User: The target is dihydrofolate reductase, an enzyme of folate metabolism. The site spans helical surface and neighbouring loops, and the binder is a 69-residue minibinder.

Target sequence: MDIIVSVDENWGIGNNGQLLTKISADLKRFRKMTTNNIIIMGRKTLESFPEGKPLPNRINIVMTHSQEYTCEGVKVCHNIQEVLKTISKETKKYVFIIGGESIYQQFLPYCERAYVTKIYQTFVADTYFKNLDKDYHWKLIEQLPMQEEEGIKYAYLTYENQQYQQNAVKKKIV

Starting binder: MAKRYKDLTPEEKKLVRRVFYFLEEIEAAEDDPELKAKYEREFEEFMRENNLTEKEAEALYARYFPRAF

How do they meet?

Reply: The binder's first helix lies by the target's Arg31 and Pro56 to Arg58, its third helix by Leu27, and its tail by Leu19 and Ser48. All structures and outcomes here are computed predictions about the interface, not measurements. Replacements are always in the binder, and their contact partners belong to the target. Each trial is compared with the working design, the best so far.

User: Leu23 rests on Arg31, and Glu25 hydrogen-bonds to Asn57. Is L23Q/E25N predicted to lose affinity?

Reply: Yes, predicted affinity falls, and no reliable pose emerges. Glutamine may cover arginine's hydrocarbon stem less well, or asparagine may be too short, but their effects cannot be separated.

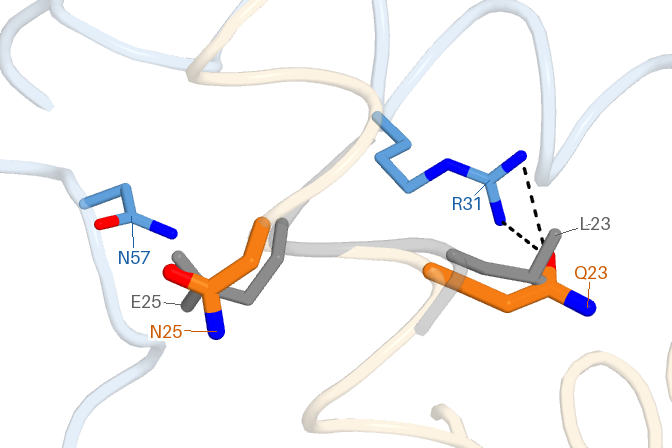
L23Q/E25N near the target's Arg31 and Asn57, with old side chains gray, new ones orange and target residues blue. Only one of the repeated predictions is pictured each time, with dashes for its possible hydrogen bonds; the text counts only contacts that most of the models share.

User: Glu27 touches Arg31, Lys32 and Thr35, while Phe65 contacts Leu27, Phe30, Pro50 and Leu55. Should E27A/F65Y bind worse?

Reply: No, it should bind about the same, and the working design stays. Ala27 keeps Arg31 and Thr35, and Tyr65 keeps Pro50 and Leu55, which apparently suffices.

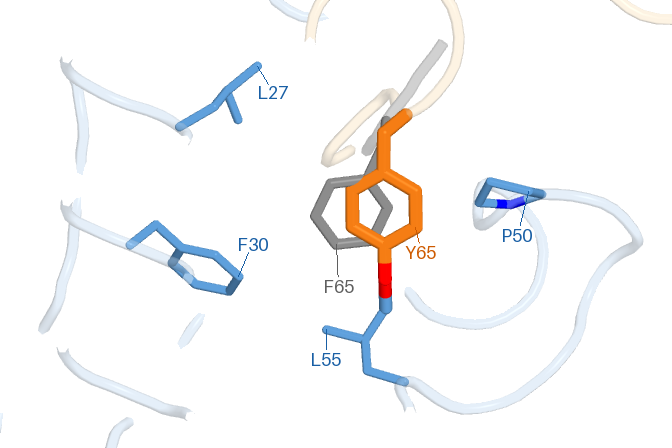
F65Y with the target's Leu27, Phe30, Pro50 and Leu55.

User: Glu25 bonds to Asn57, and Phe69 lies on Leu19. Suppose E25F/F69L were present. Would the binder be poorer?

Reply: Yes, it is predicted to be poorer. Phe25 merely rests against Asn57, and Leu69 moves to Gly17 and Gln18. The binder's Phe20 gains Leu55, but its Ala28 loses a backbone hydrogen bond to Asn36. The lost polar contacts may outweigh the added packing.

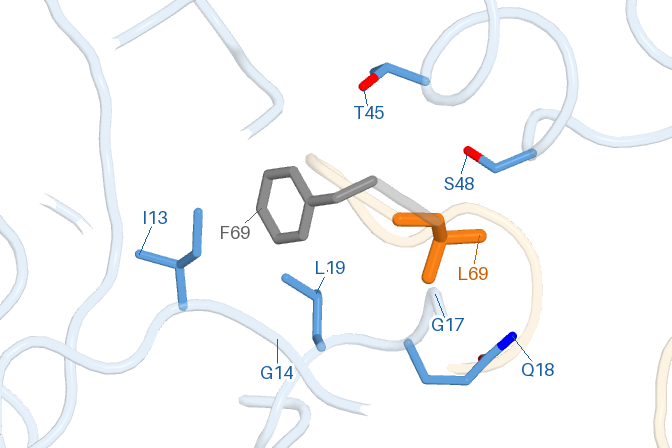
F69L with the target's Gly17, Gln18 and Leu19.

User: Ala68 grazes Thr45, and Phe69 again starts on Leu19. How would you describe the impact of A68Q/F69L?

Reply: Negative, the predictions suggest. Gln68 hydrogen-bonds to the Gln18 backbone and touches Ser48, while Leu69 meets Ile13 and Leu19. These contacts do not explain the decline, though both trials containing F69L fare worse.

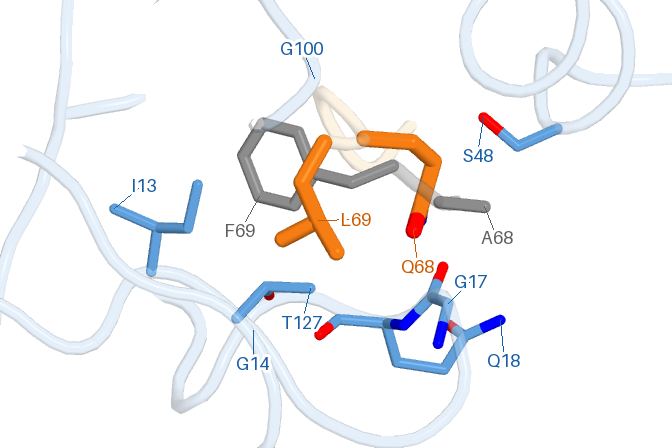
A68Q/F69L with the target's Ile13, Gln18 and Ser48.

User: Glu24 lies against Arg31 and Pro56 and forms a salt bridge with Arg58. Glu58 touches Lys28 and pairs with Arg31. Is E24W/E58G a stronger binder?

Reply: No, it is predicted to be far weaker, with no dependable pose. Removing both acids probably leaves the target's arginines without partners, and glycine may also loosen the helix.

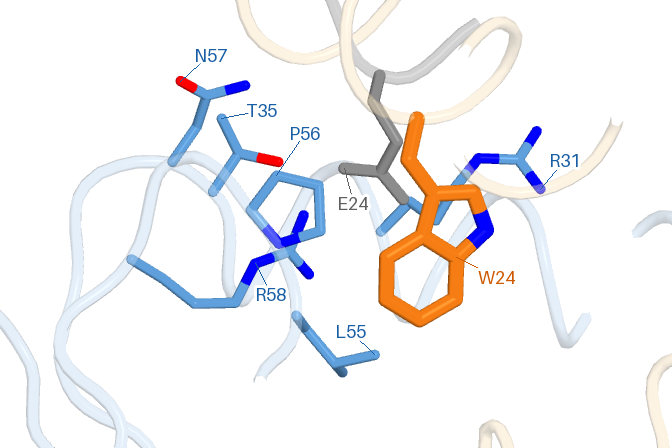
E24W with the target's Arg31, Pro56 and Arg58.

User: Ala28 touches Asn57 and bonds through its backbone to Asn36, near the Glu24 bridge to Arg58. Does E24D/A28H improve binding?

Reply: No, predicted binding is much worse, and the pose is uncertain. Aspartate keeps the charge but shortens the reach, while histidine may crowd the space alanine occupies.

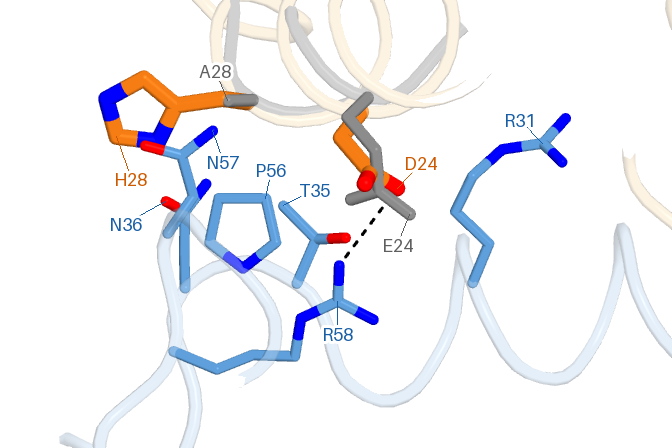
E24D/A28H with the target's Asn36, Asn57 and Arg58.

User: Glu30 has no steady partner, and Ala68 only brushes Thr45. Is E30R/A68M expected to lose affinity?

Reply: No, it gains predicted affinity and becomes the working design. Arg30 hydrogen-bonds to the backbone of Lys32 and Thr35, and Met68 settles against Ile13. Both longer side chains reach surface that was unused, so either could contribute.

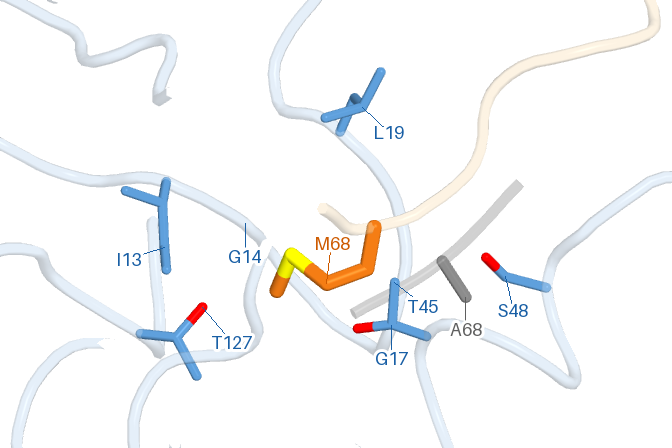
A68M with the target's Ile13, Leu19 and Thr45.

User: Ala59 grazes Ser24, and Arg67 rests on Ser48. Should A59K/R67V bind worse than the working design?

Reply: No, it should bind better, and both replacements carry forward. Lys59 forms a salt bridge with Glu150, while Val67 only skims Leu19 and Ser48. The new charge pair is a plausible cause, though it is not tested alone.

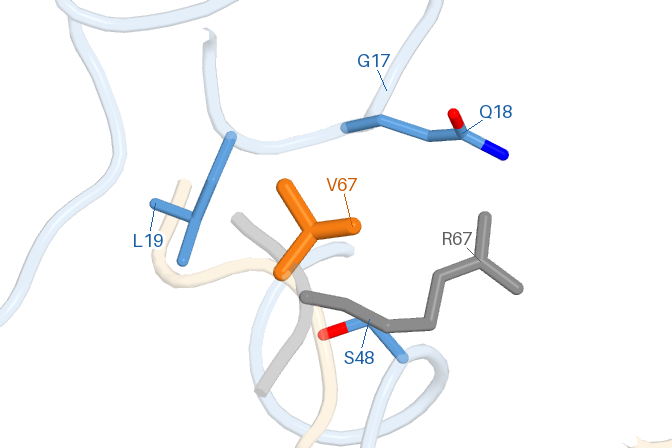
R67V with the target's Leu19 and Ser48.

User: Glu24 pairs with Arg58, Glu27 lies along Arg31, Lys32 and Thr35, and Pro66 now touches Ser48. Would E24V/E27R/P66F make a poorer binder?

Reply: Yes, a far poorer one in the prediction, without a trustworthy pose. Valine cannot form the salt bridge, and arginine likely meets repulsion from this basic patch. The role of Phe66 is unclear.

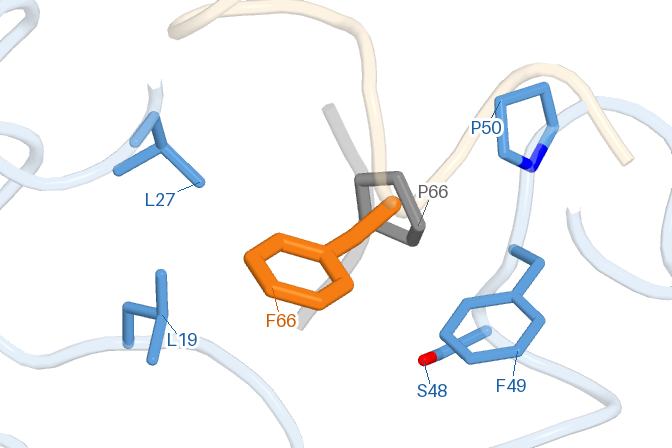
P66F, laid onto the earlier design's pose, with the target's Ser48, Phe49 and Pro50.

User: Ala62 sits against Ser24 and Leu27, and Glu24 contacts Arg31, Pro56 and Arg58. What is the impact of E24L/A62V?

Reply: Strongly negative, by prediction, and no clear pose forms. Leucine offers packing but no charge for Arg58, and branched valine may fit badly in the helix at 62.

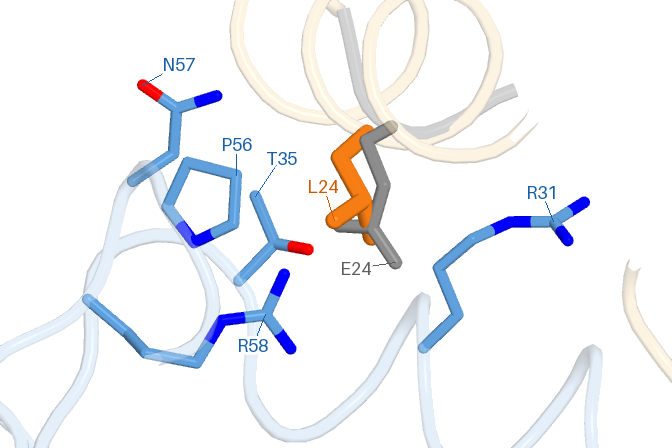
E24L with the target's Arg31, Pro56 and Arg58.

User: Glu24 and Glu58 both contact Arg31, while Tyr64 brushes Lys22 and Pro50. Is E24D/E58D/Y64F stronger?

Reply: No, it is expected to be far weaker. Asp24 keeps Pro56 and the Arg58 bridge but loses Arg31. Asp58 loses Lys28 and Arg31, only grazing Ser24, and Phe64 behaves like the tyrosine. With charge unchanged, the acids' length appears to matter.

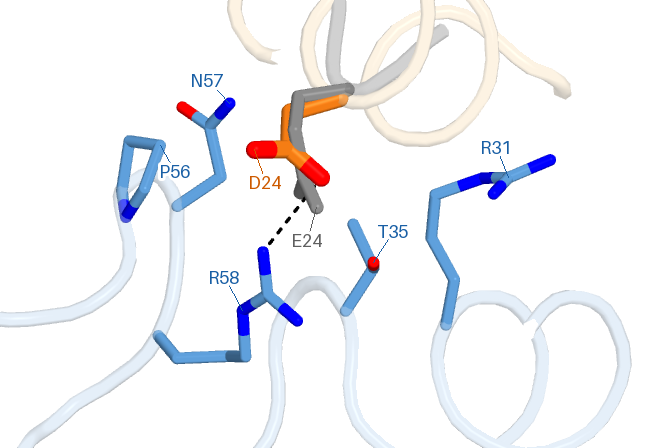
E24D with the target's Arg31, Pro56 and Arg58.

User: Glu24 bridges to Arg58, Tyr61 leans on Arg31, and Ala62 meets Ser24 and Leu27. Does E24K/Y61F/A62M improve binding?

Reply: No, modelled binding is much worse, with no settled pose. Lysine puts positive charge beside the target's arginines, and methionine may overfill alanine's space. Any effect of losing the tyrosine hydroxyl is hidden.

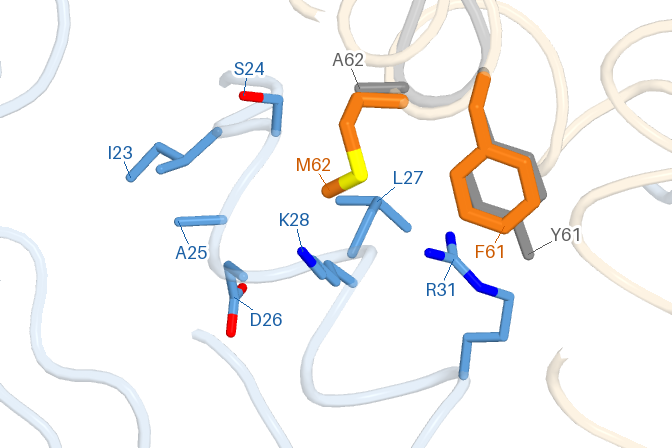
Y61F/A62M, laid onto the earlier design's pose, with the target's Ser24, Leu27 and Arg31.

User: Glu27 touches Arg31, Lys32 and Thr35, and Glu58 contacts Lys28 and Arg31. Does E27Y/E58K lose affinity?

Reply: Yes, a great deal of predicted affinity is lost, and the pose is unreliable. Since alanine seems tolerated at 27, charge reversal at 58 is the likelier cause, though tyrosine's bulk could add to it.

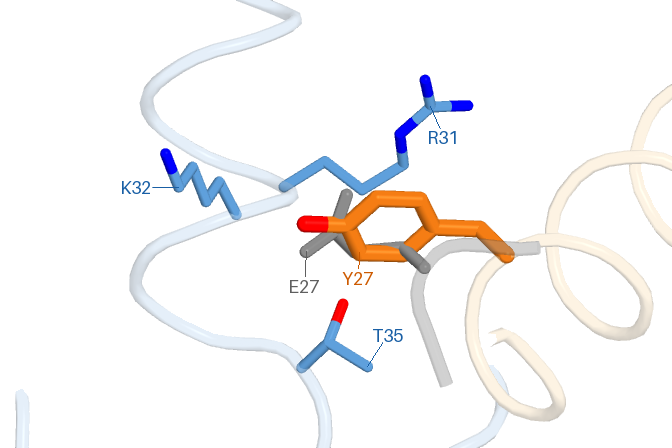
E27Y with the target's Arg31, Lys32 and Thr35.

User: Leu23 and Glu24 rest on Arg31, and Phe65 on Leu27, Phe30 and Leu55. Should L23N/E24D/F65L bind worse?

Reply: Yes, it should bind far worse, and no convincing pose appears. The replacements plausibly thin the packing around both Arg31 and the hydrophobic patch.

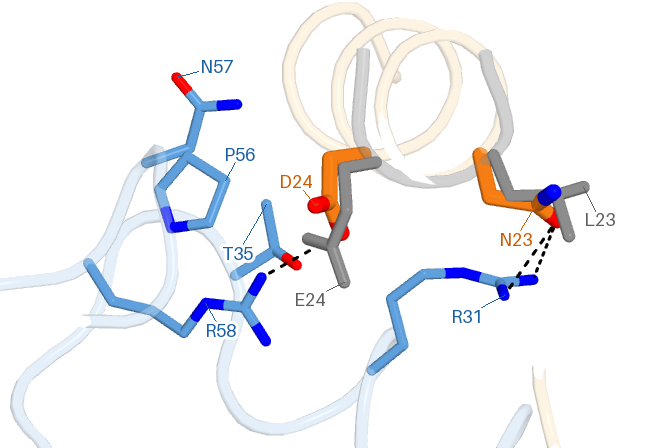
L23N/E24D with the target's Arg31, Pro56 and Arg58.

User: Leu23 touches Arg31, Glu24 pairs with Arg58, and Ala28 meets Asn36 and Asn57. Suppose L23F/E24S/A28N were present. Would binding be poorer?

Reply: Yes, far poorer, as computed. Phe23 keeps Arg31, Ser24 hydrogen-bonds to Asn57 and the Pro56 backbone, and Asn28 also bonds to Asn57. However, the Arg58 bridge disappears, and the binder's Glu58 loses Lys28 and Arg31. Neutral hydrogen bonds seem a poor substitute for these charge pairs.

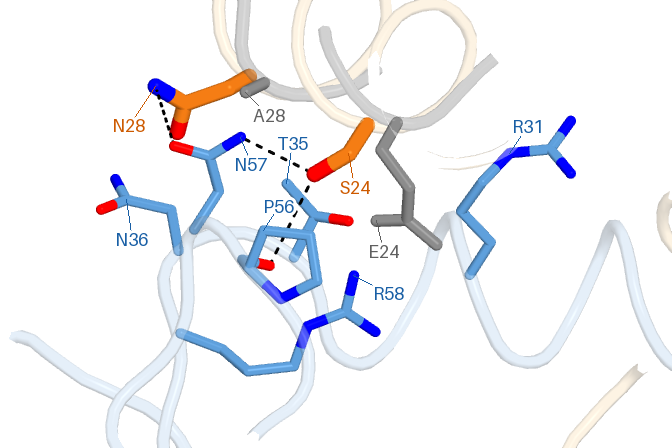
E24S/A28N with the target's Pro56, Asn57 and Arg58.

User: Pro66 touches Ser48, and Phe69 now covers Ile13, Gly14 and Leu19. How would you describe the impact of P66D/F69N?

Reply: Positive, in the predictions, making this the working design. Asp66 forms a salt bridge with Lys22, while Asn69 hardly reaches Gln18. Elsewhere, the binder's Glu27 gains a bridge to Lys32, its Arg17 loses one to Glu51, and its Arg63 loses a backbone bond to Lys22. The added acid may suit this basic surface enough to offset the lost aromatic packing.

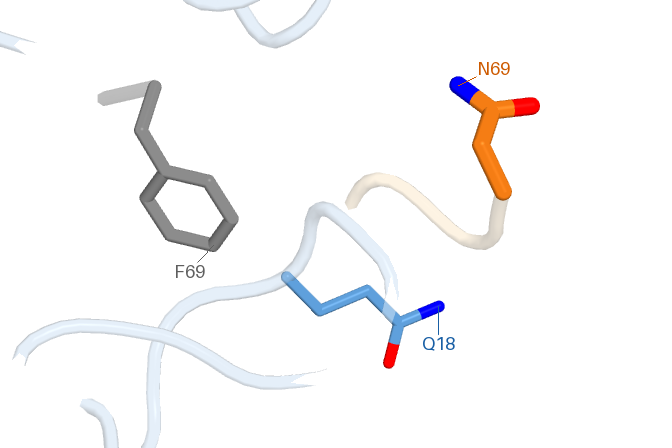
F69N near the target's Gln18, with the old binder laid onto the new pose.

User: Tyr5 grazes Glu51, Glu40 has no steady partner, and Val67 skims Ser48 and Phe49. Is Y5W/E40R/V67E stronger?

Reply: Yes, it is predicted to be stronger, and it is kept. Trp5 and Arg40 make no steady contact, and Glu67 only brushes Gln18 and Lys22. The binder's Arg17 regains Glu51 and its Phe20 shifts from Pro56 to Pro50, while its Glu27 loses the Lys32 bridge. The replacements' own contacts do not explain the gain, which may be indirect.

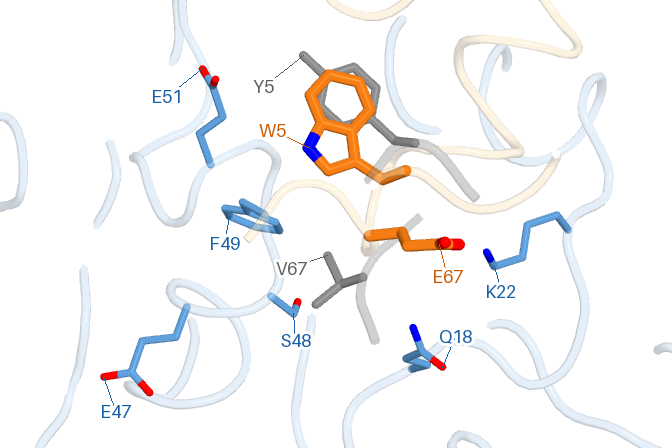
Y5W/V67E with the target's Gln18, Lys22 and Glu51.

User: Which design is best overall?

Reply: The one carrying Y5W/E30R/E40R/A59K/P66D/R67E/A68M/F69N. It is predicted to bind far better than the start, with a confidently modelled interface.

Final binder: MAKRWKDLTPEEKKLVRRVFYFLEEIEAARDDPELKAKYRREFEEFMRENNLTEKEAEKLYARYFDEMN

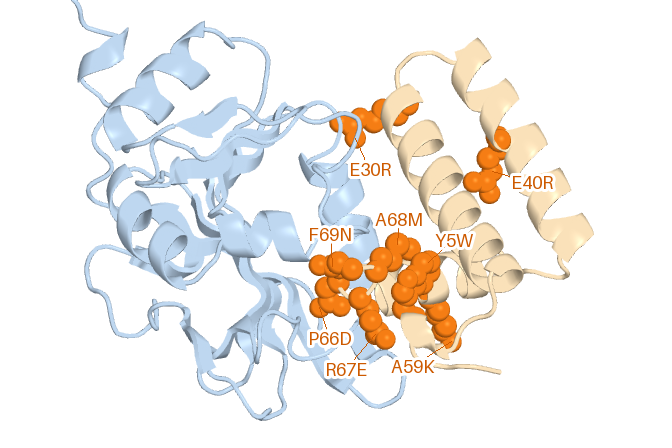
The final complex, with the target pale blue, the binder pale orange and side chains that differ from the start as orange spheres.

User: What does this target want from a binder?

Reply: The predictions favor glutamates at binder positions 24 and 58, long enough to pair with the target's Arg58 and Arg31. Every variant changing either fares far worse, although always alongside other replacements. They also favor keeping the binder's Leu23 and Tyr61 against Arg31, Glu25 bonded to Asn57, small residues at 28 and 62, and an aromatic ring at 65 by Pro50 and Leu55.

At the edges, the favored designs have Arg30 reaching the target's backbone, Lys59 paired with Glu150, Asp66 with Lys22, and Arg17 with Glu51. The tail seems adaptable: the binder's Met68 ends up on Pro50 and Glu51, and its Asn69 bonds to the Glu47 backbone.

The predictions disfavor shortening or neutralizing the central glutamates, placing positive charge at binder positions 24, 27 or 58, and adding bulk at 28 or 62.